User: The target is an RNA-binding S4 domain-containing protein from Sphingorhabdus sp., possibly just one domain of it: MPMTAIRIDKLLFFLRIAKSRSLAHSWTYEGHIRVNGRRIEKGSAAVCIGDIVTLPQGEGVLTFKLLAMPLRRGPAIEAKACYQLID

The starting design is a 90-residue minibinder: MSLRETFEELLRMVERLERLAANGSRRIRRFFRRLRRLLRRLRRARNRRQQRRVLERIAQLFQDRYEDFTSQEAQDEMNEVIDFMLDNMQ

Where do they meet?

Expert: The binder's third and fourth helices lie across a largely helical, positively charged patch. Binder Asp83 forms salt bridges with target Arg7, Lys10 and Arg21, close to the like charge of target Asp9, and binder Asp87 also pairs with Arg7. The binder's Ile82 and Leu86 rest against target Arg21, while its Tyr66 and Asn79 meet target Phe13 and Phe14, respectively. Binder Gln63 and Gln72 add hydrogen bonds.

Every structure and outcome here is a prediction, with no binding measurements involved. Each mutant is built on and compared with the reference, the best design so far.

User: What happens with Gln63 to Asn, Glu67 to Gln and Gln75 to Glu?

Expert: The mutant is a far poorer predicted binder. In the reference, Gln63 on helix 3 hydrogen-bonds to target Ser20, while Glu67 and Gln75 only brush target Arg73 and Arg72. The mutant cannot be placed reliably, so its contacts are unknown, and no single edit can be blamed.

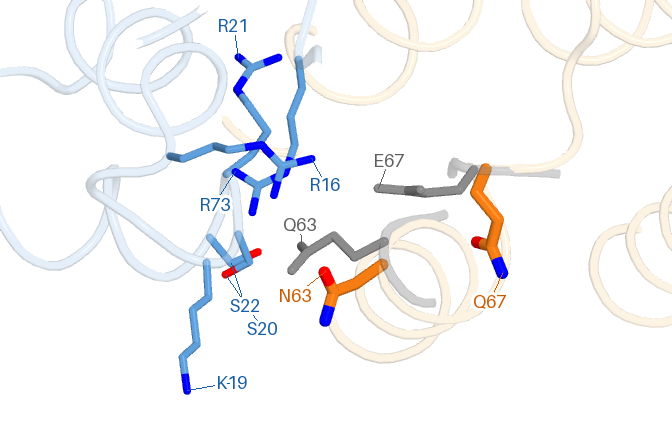
Gln63 to Asn and Glu67 to Gln, laid onto the reference pose near target Ser20 and Arg73, with old side chains gray, new ones orange and target residues blue. Dashes in these pictures mark polar contacts in a single prediction; the text goes by what most predictions agree on, which may be fewer bonds.

User: And Ala59 to Ile, Ile82 to Glu and Leu86 to Val?

Expert: This comes out far behind in the prediction, with no dependable pose. Ala59 originally just reaches target Ser22, Ile82 lies against target Arg21, and Leu86 against Arg21 and His25. A charge at 82 and a shorter side chain at 86 may spoil the nonpolar cover over the arginine's stem.

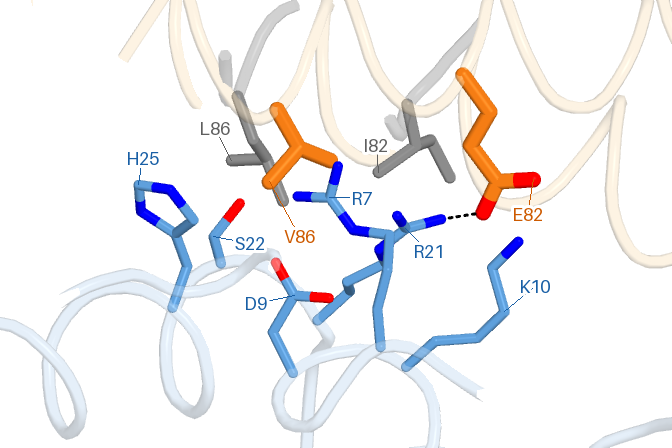
Leu86 to Val and Ile82 to Glu, with target Arg21 and His25.

User: What about Leu86 to Tyr alone?

Expert: It is far inferior by the score. Tyrosine at this helix 4 position still meets target Arg21 and His25, while binder Gln63 shifts its packing from target Ser20 to Arg21 and Ser22 and hydrogen-bonds to the Ser22 backbone. The larger ring may force the interface to readjust.

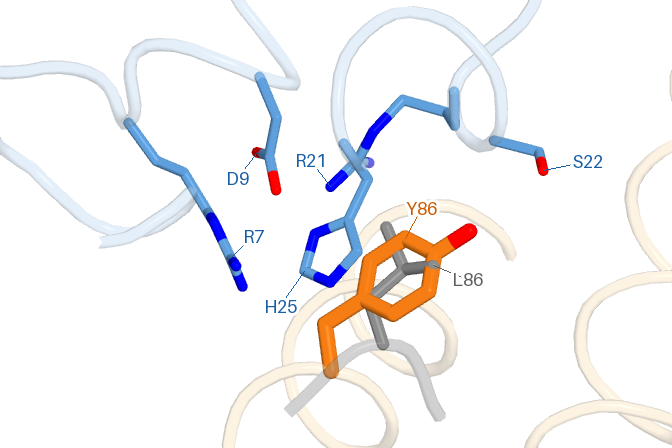
Leu86 to Tyr beside target Arg21, Ser22 and His25.

User: Suppose Leu86 to Tyr comes with Asp76 to Glu and Gln90 to Asn.

Expert: That gives a much poorer predicted binder. Tyr86 keeps leucine's partners and adds a hydrogen bond to the backbone of target Ser22. Position 76 loses its faint contact with target Leu71, and position 90 those with target His25 and Tyr29. An added hydrogen bond does not guarantee a gain.

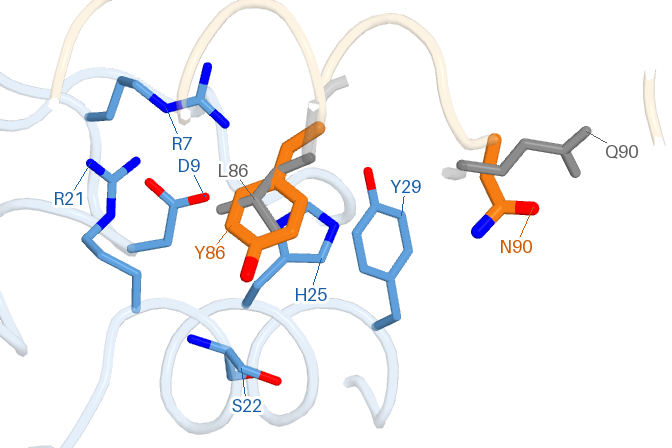
Leu86 to Tyr and Gln90 to Asn, with target Ser22, His25 and Tyr29.

User: How does Leu86 to Trp fare?

Expert: It falls far behind in the prediction. Where leucine fits against target Arg21 and His25, tryptophan leaves the binder's placement uncertain. Its double ring is plausibly too bulky for the spot.

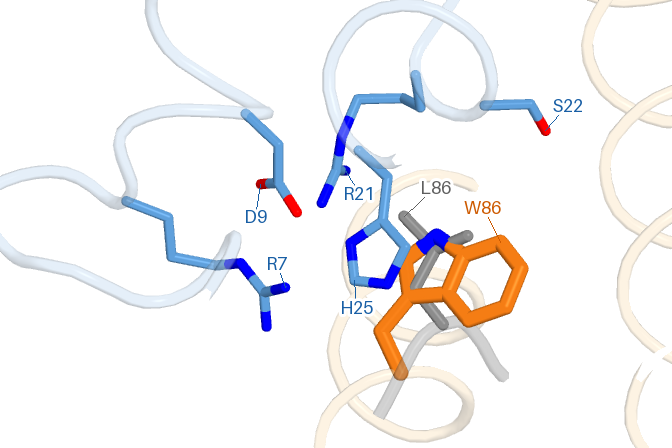
Leu86 to Trp near target Arg21 and His25.

User: And Leu86 to Met?

Expert: By the score, it is greatly inferior. Methionine retains target Arg21 and His25 and also reaches Ser22, so the contacts do not explain the loss. Since a flexible chain fares badly as well as the rings, leucine's compact, branched shape may matter more than hydrophobicity alone.

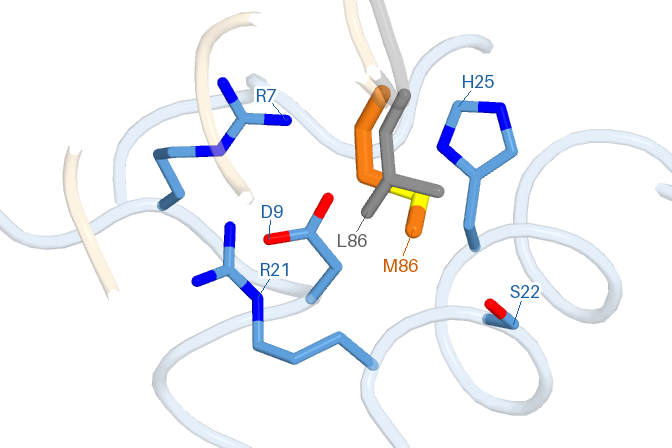
Leu86 to Met alongside target Arg21, Ser22 and His25.

User: What does Asp87 to Tyr do?

Expert: It makes a far poorer predicted binder. Asp87, near the end of helix 4, forms a salt bridge with target Arg7, which neutral tyrosine cannot do. No trustworthy pose emerges, suggesting that the charge pair helps anchor the helix.

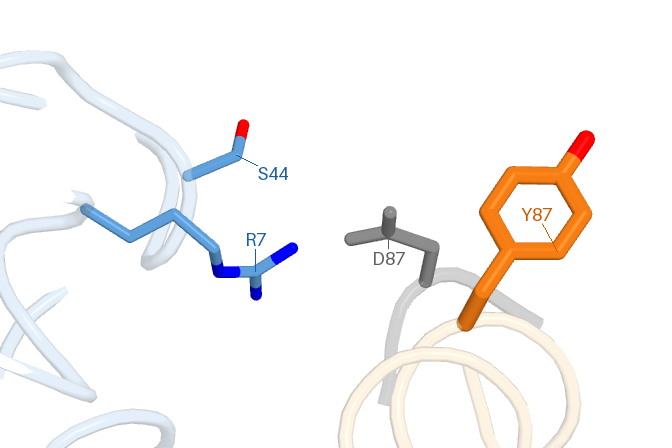
Asp87 to Tyr, with target Arg7 and Ser44.

User: What about Ala59 to Phe, Gln72 to Leu and Asp83 to Glu?

Expert: The prediction puts this mutant far behind and leaves its pose unresolved. Phenylalanine adds bulk near target Ser22, and leucine's side chain cannot make Gln72's hydrogen bond to the backbone of target Leu71. Glutamate keeps Asp83's charge but may overshoot target Arg7, Lys10 and Arg21. Any of these could contribute.

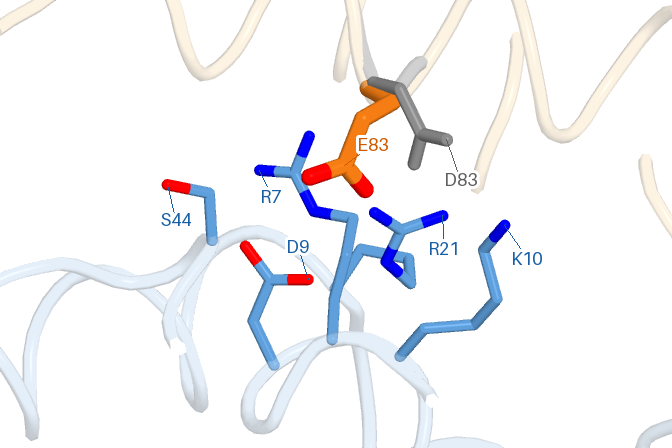
Asp83 to Glu, laid onto the reference pose among target Arg7, Asp9, Lys10 and Arg21.

User: How about Asn79 to Asp?

Expert: This is a better predicted binder and becomes the reference. The helix 4 residue stays against target Phe14 but loses its hydrogen bond to target Arg21, so direct contacts do not account for the gain. A negative charge of nearly the same size probably suits the positive surroundings, even without a new salt bridge.

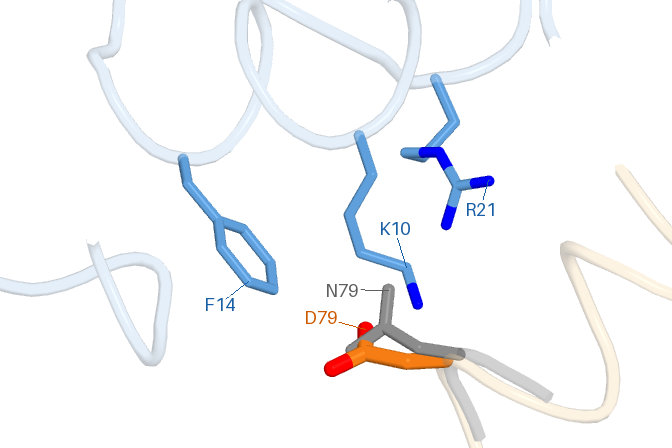
Asn79 to Asp beside target Lys10, Phe14 and Arg21.

User: With Asp79 in place, what about Tyr66 to Phe, Ile82 to Leu and Asp83 to Asn?

Expert: The result is far inferior by the score, and the binder sits differently. Position 66 moves from target Phe13 to Arg21, and position 82 from target Arg21 to Phe13 and Arg73. Asn83 gives up the salt bridges for hydrogen bonds to target Arg73 and the backbone of target Lys19. Losing the charge may unseat the helix, though that edit is not isolated.

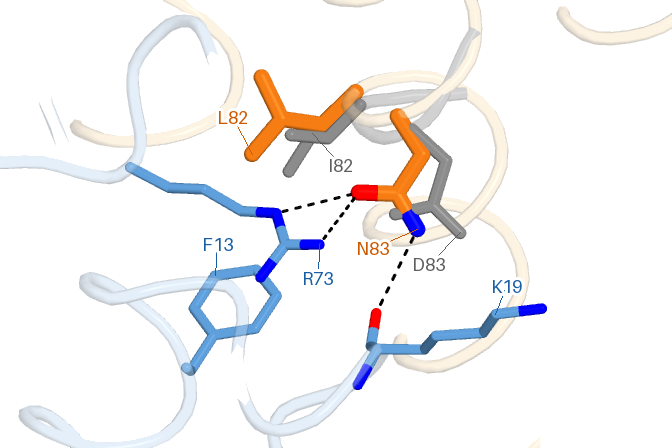
Asp83 to Asn and Ile82 to Leu, with the old binder laid onto the new pose near target Phe13, Lys19 and Arg73.

User: And Gln63 to Leu, Glu67 to Asp and Ile82 to Val?

Expert: Together they come out far behind in the prediction. In the reference, Gln63 meets target Ser20, Glu67 grazes target Arg16 and Arg73, and Ile82 leans on target Arg21. The edits remove a polar group and shorten two side chains, but without a reliable pose the cause stays open.

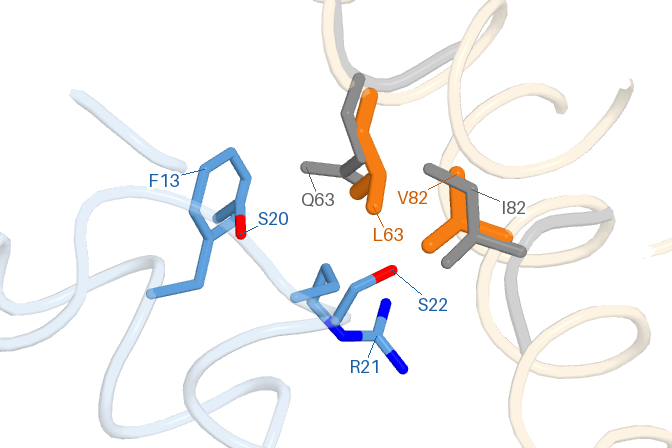
Gln63 to Leu and Ile82 to Val, laid onto the reference pose near target Ser20 and Arg21.

User: What happens with Leu3 to Lys?

Expert: It is a poorer predicted binder. Neither residue at this helix 1 position keeps contact with the target, so the interface offers no explanation. A charge in place of leucine might disturb the binder's own packing.

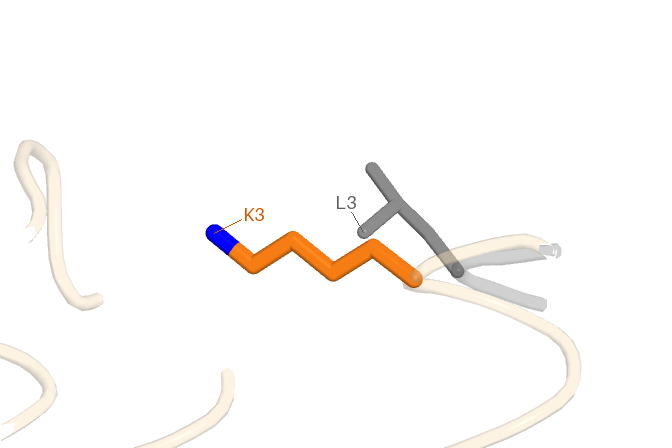
Leu3 to Lys, with no target residue near enough to draw.

User: What about Asp79 to Tyr, Ile82 to Gln and Asp87 to Gln?

Expert: This mutant is far inferior by the score and has no settled placement. The original residues meet target Phe14, Arg21 and Arg7, respectively. Helix 4 loses two negative charges and a nonpolar side chain, which likely makes it a worse match for the basic patch.

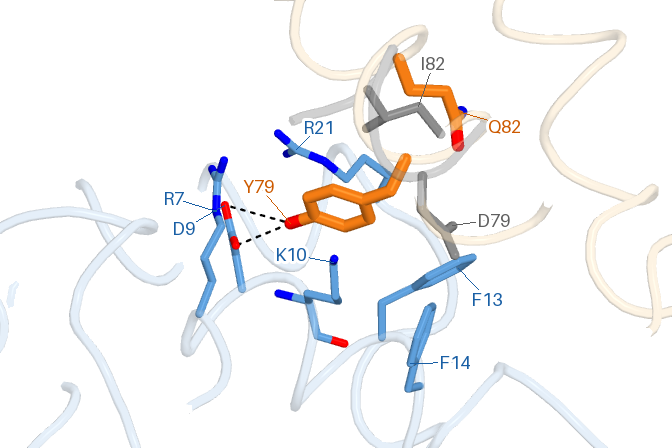
Asp79 to Tyr and Ile82 to Gln, with target Lys10, Phe14 and Arg21.

User: And Glu67 to Ala, Asp83 to Ile and Leu86 to Asn?

Expert: A much poorer predicted binder results, with its pose in doubt. Glu67 has only glancing contacts to lose. Isoleucine, however, cannot form Asp83's salt bridges, and asparagine puts a polar group where Leu86 meets target Arg21 and His25. The chemistry looks mismatched at both positions, though their effects cannot be separated.

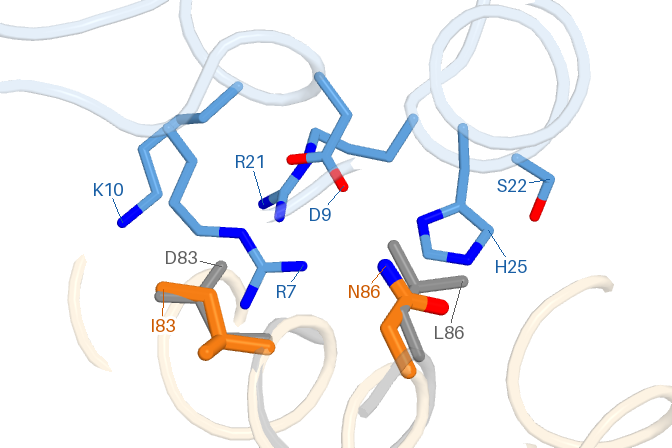
Asp83 to Ile and Leu86 to Asn, laid onto the reference pose near target Arg7, Lys10, Arg21 and His25.

User: How does Asp87 to Trp do?

Expert: It lands far behind in the prediction and cannot be positioned with confidence. Like tyrosine, tryptophan removes the charge that pairs with target Arg7. Both also add bulk, so size may share the blame.

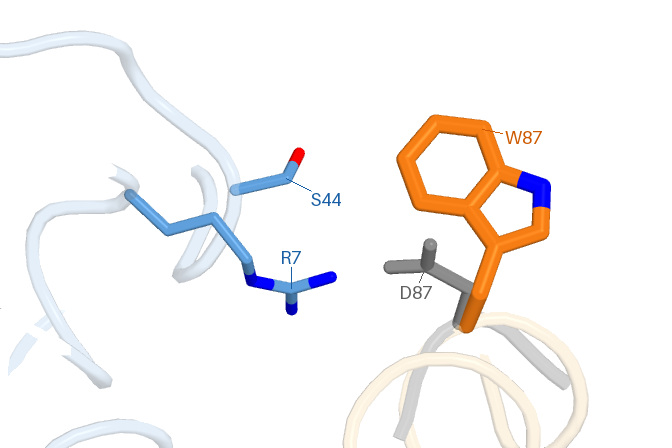
Asp87 to Trp, laid onto the reference pose beside target Arg7 and Ser44.

User: What about Ala59 to Val, Gln63 to Asn and Leu86 to Val?

Expert: By the score, the combination is far inferior. Val59 skims target Ser22 as alanine does, Asn63 gains a hydrogen bond to Ser22, and binder Asp79 newly meets target Lys10. Val86 keeps target His25 but no longer reaches Arg21, a possible source of the loss.

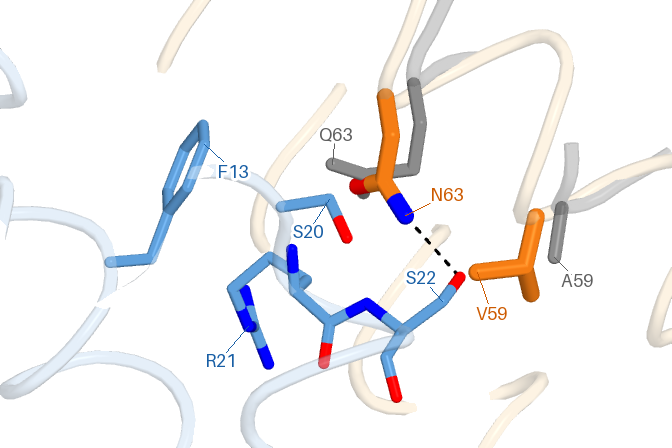
Gln63 to Asn and Ala59 to Val near target Ser20 and Ser22.

User: And Gln63 to Asn by itself?

Expert: It comes out about level in the prediction, so the reference keeps Gln63. Asparagine stays against target Ser20 and adds the hydrogen bond to Ser22 with no clear benefit. This points to the valines in the previous mutant, more likely Val86 given its lost contact.

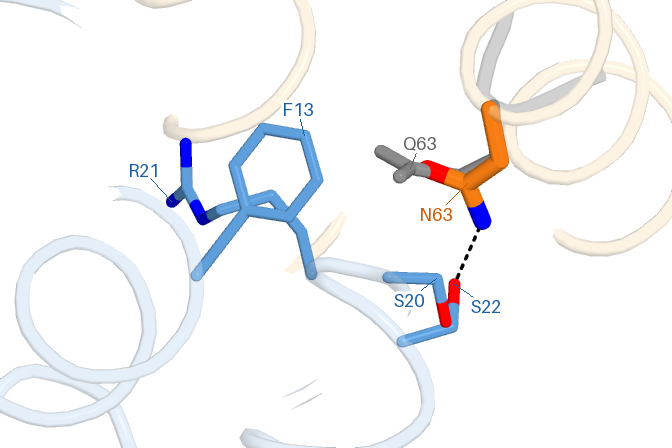
Gln63 to Asn beside target Ser20 and Ser22.

User: What do Asn23 to Gly, Gln63 to Asp and Met89 to Ile give?

Expert: The mutant comes out ahead in the prediction, and all three edits enter the reference. Asp63 keeps target Ser20 and hydrogen-bonds to Ser22. Asparagine does the same without a gain, so the negative charge may be what helps. Positions 23, in a loop, and 89, in helix 4, have no lasting target contact before or after, but they could affect the binder's fold, so the credit stays with the group.

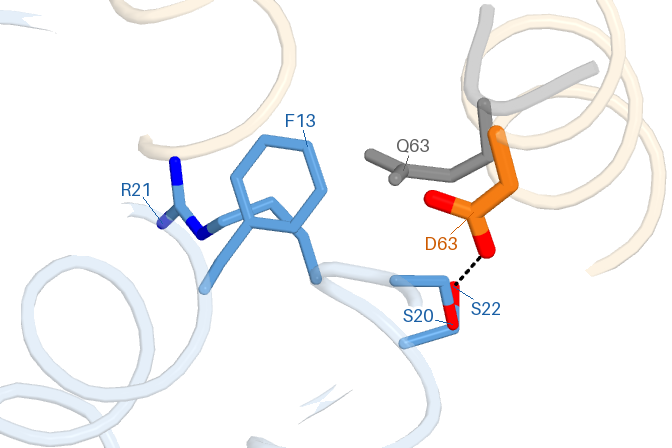
Gln63 to Asp, with target Ser20, Arg21 and Ser22.

User: From there, what about Asp63 to Glu, Ile82 to Leu and Asp83 to Gln?

Expert: That is a far poorer predicted binder, lacking a reliable pose. Glutamate lengthens the side chain facing target Ser20 and Ser22, and leucine reshapes the one against target Arg21. Glutamine removes the charge that pairs with target Arg7, Lys10 and Arg21, a plausible cause that is again not isolated.

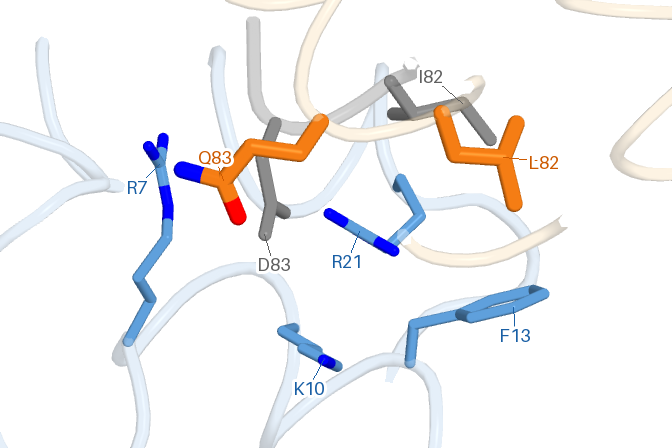
Asp83 to Gln and Ile82 to Leu near target Arg7, Lys10, Phe13 and Arg21.

User: Which design is best overall?

Expert: The one carrying Asn23 to Gly, Gln63 to Asp, Asn79 to Asp and Met89 to Ile. It is a far better predicted binder than the start, and its interface is modelled with confidence.

Its sequence is: MSLRETFEELLRMVERLERLAAGGSRRIRRFFRRLRRLLRRLRRARNRRQQRRVLERIAQLFDDRYEDFTSQEAQDEMDEVIDFMLDNIQ

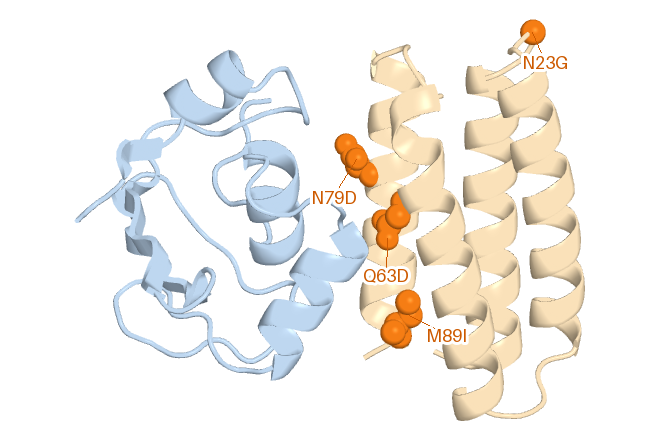
The whole final complex, with the target pale blue, the binder pale orange and side chains that differ from the start as orange spheres.

User: What does this target want from a binder?

Expert: The predictions favor short acidic side chains along helix 4: Asp83 facing target Arg7, Lys10 and Arg21, Asp87 paired with Arg7, and Asp79 against target Phe14. Asp79 is the only gain traced to a single edit. Beside these, they favor branched nonpolar residues, with Ile82 on target Arg21 and Leu86 spanning Arg21 and His25. On helix 3, the best design sets Tyr66 against target Phe13 and a short, polar Asp63 by target Ser20 and Ser22. The support for Asp63, Tyr66, Ile82 and Asp83 comes from contacts and combined edits, so it is less direct.

The predictions argue against aromatic rings or methionine at 86, rings in place of the acid at 87, combinations that replace Ile82 or Asp83, and lysine at 3, away from the interface. They favor matching the site's positive charge while preserving the close fit around target Arg21.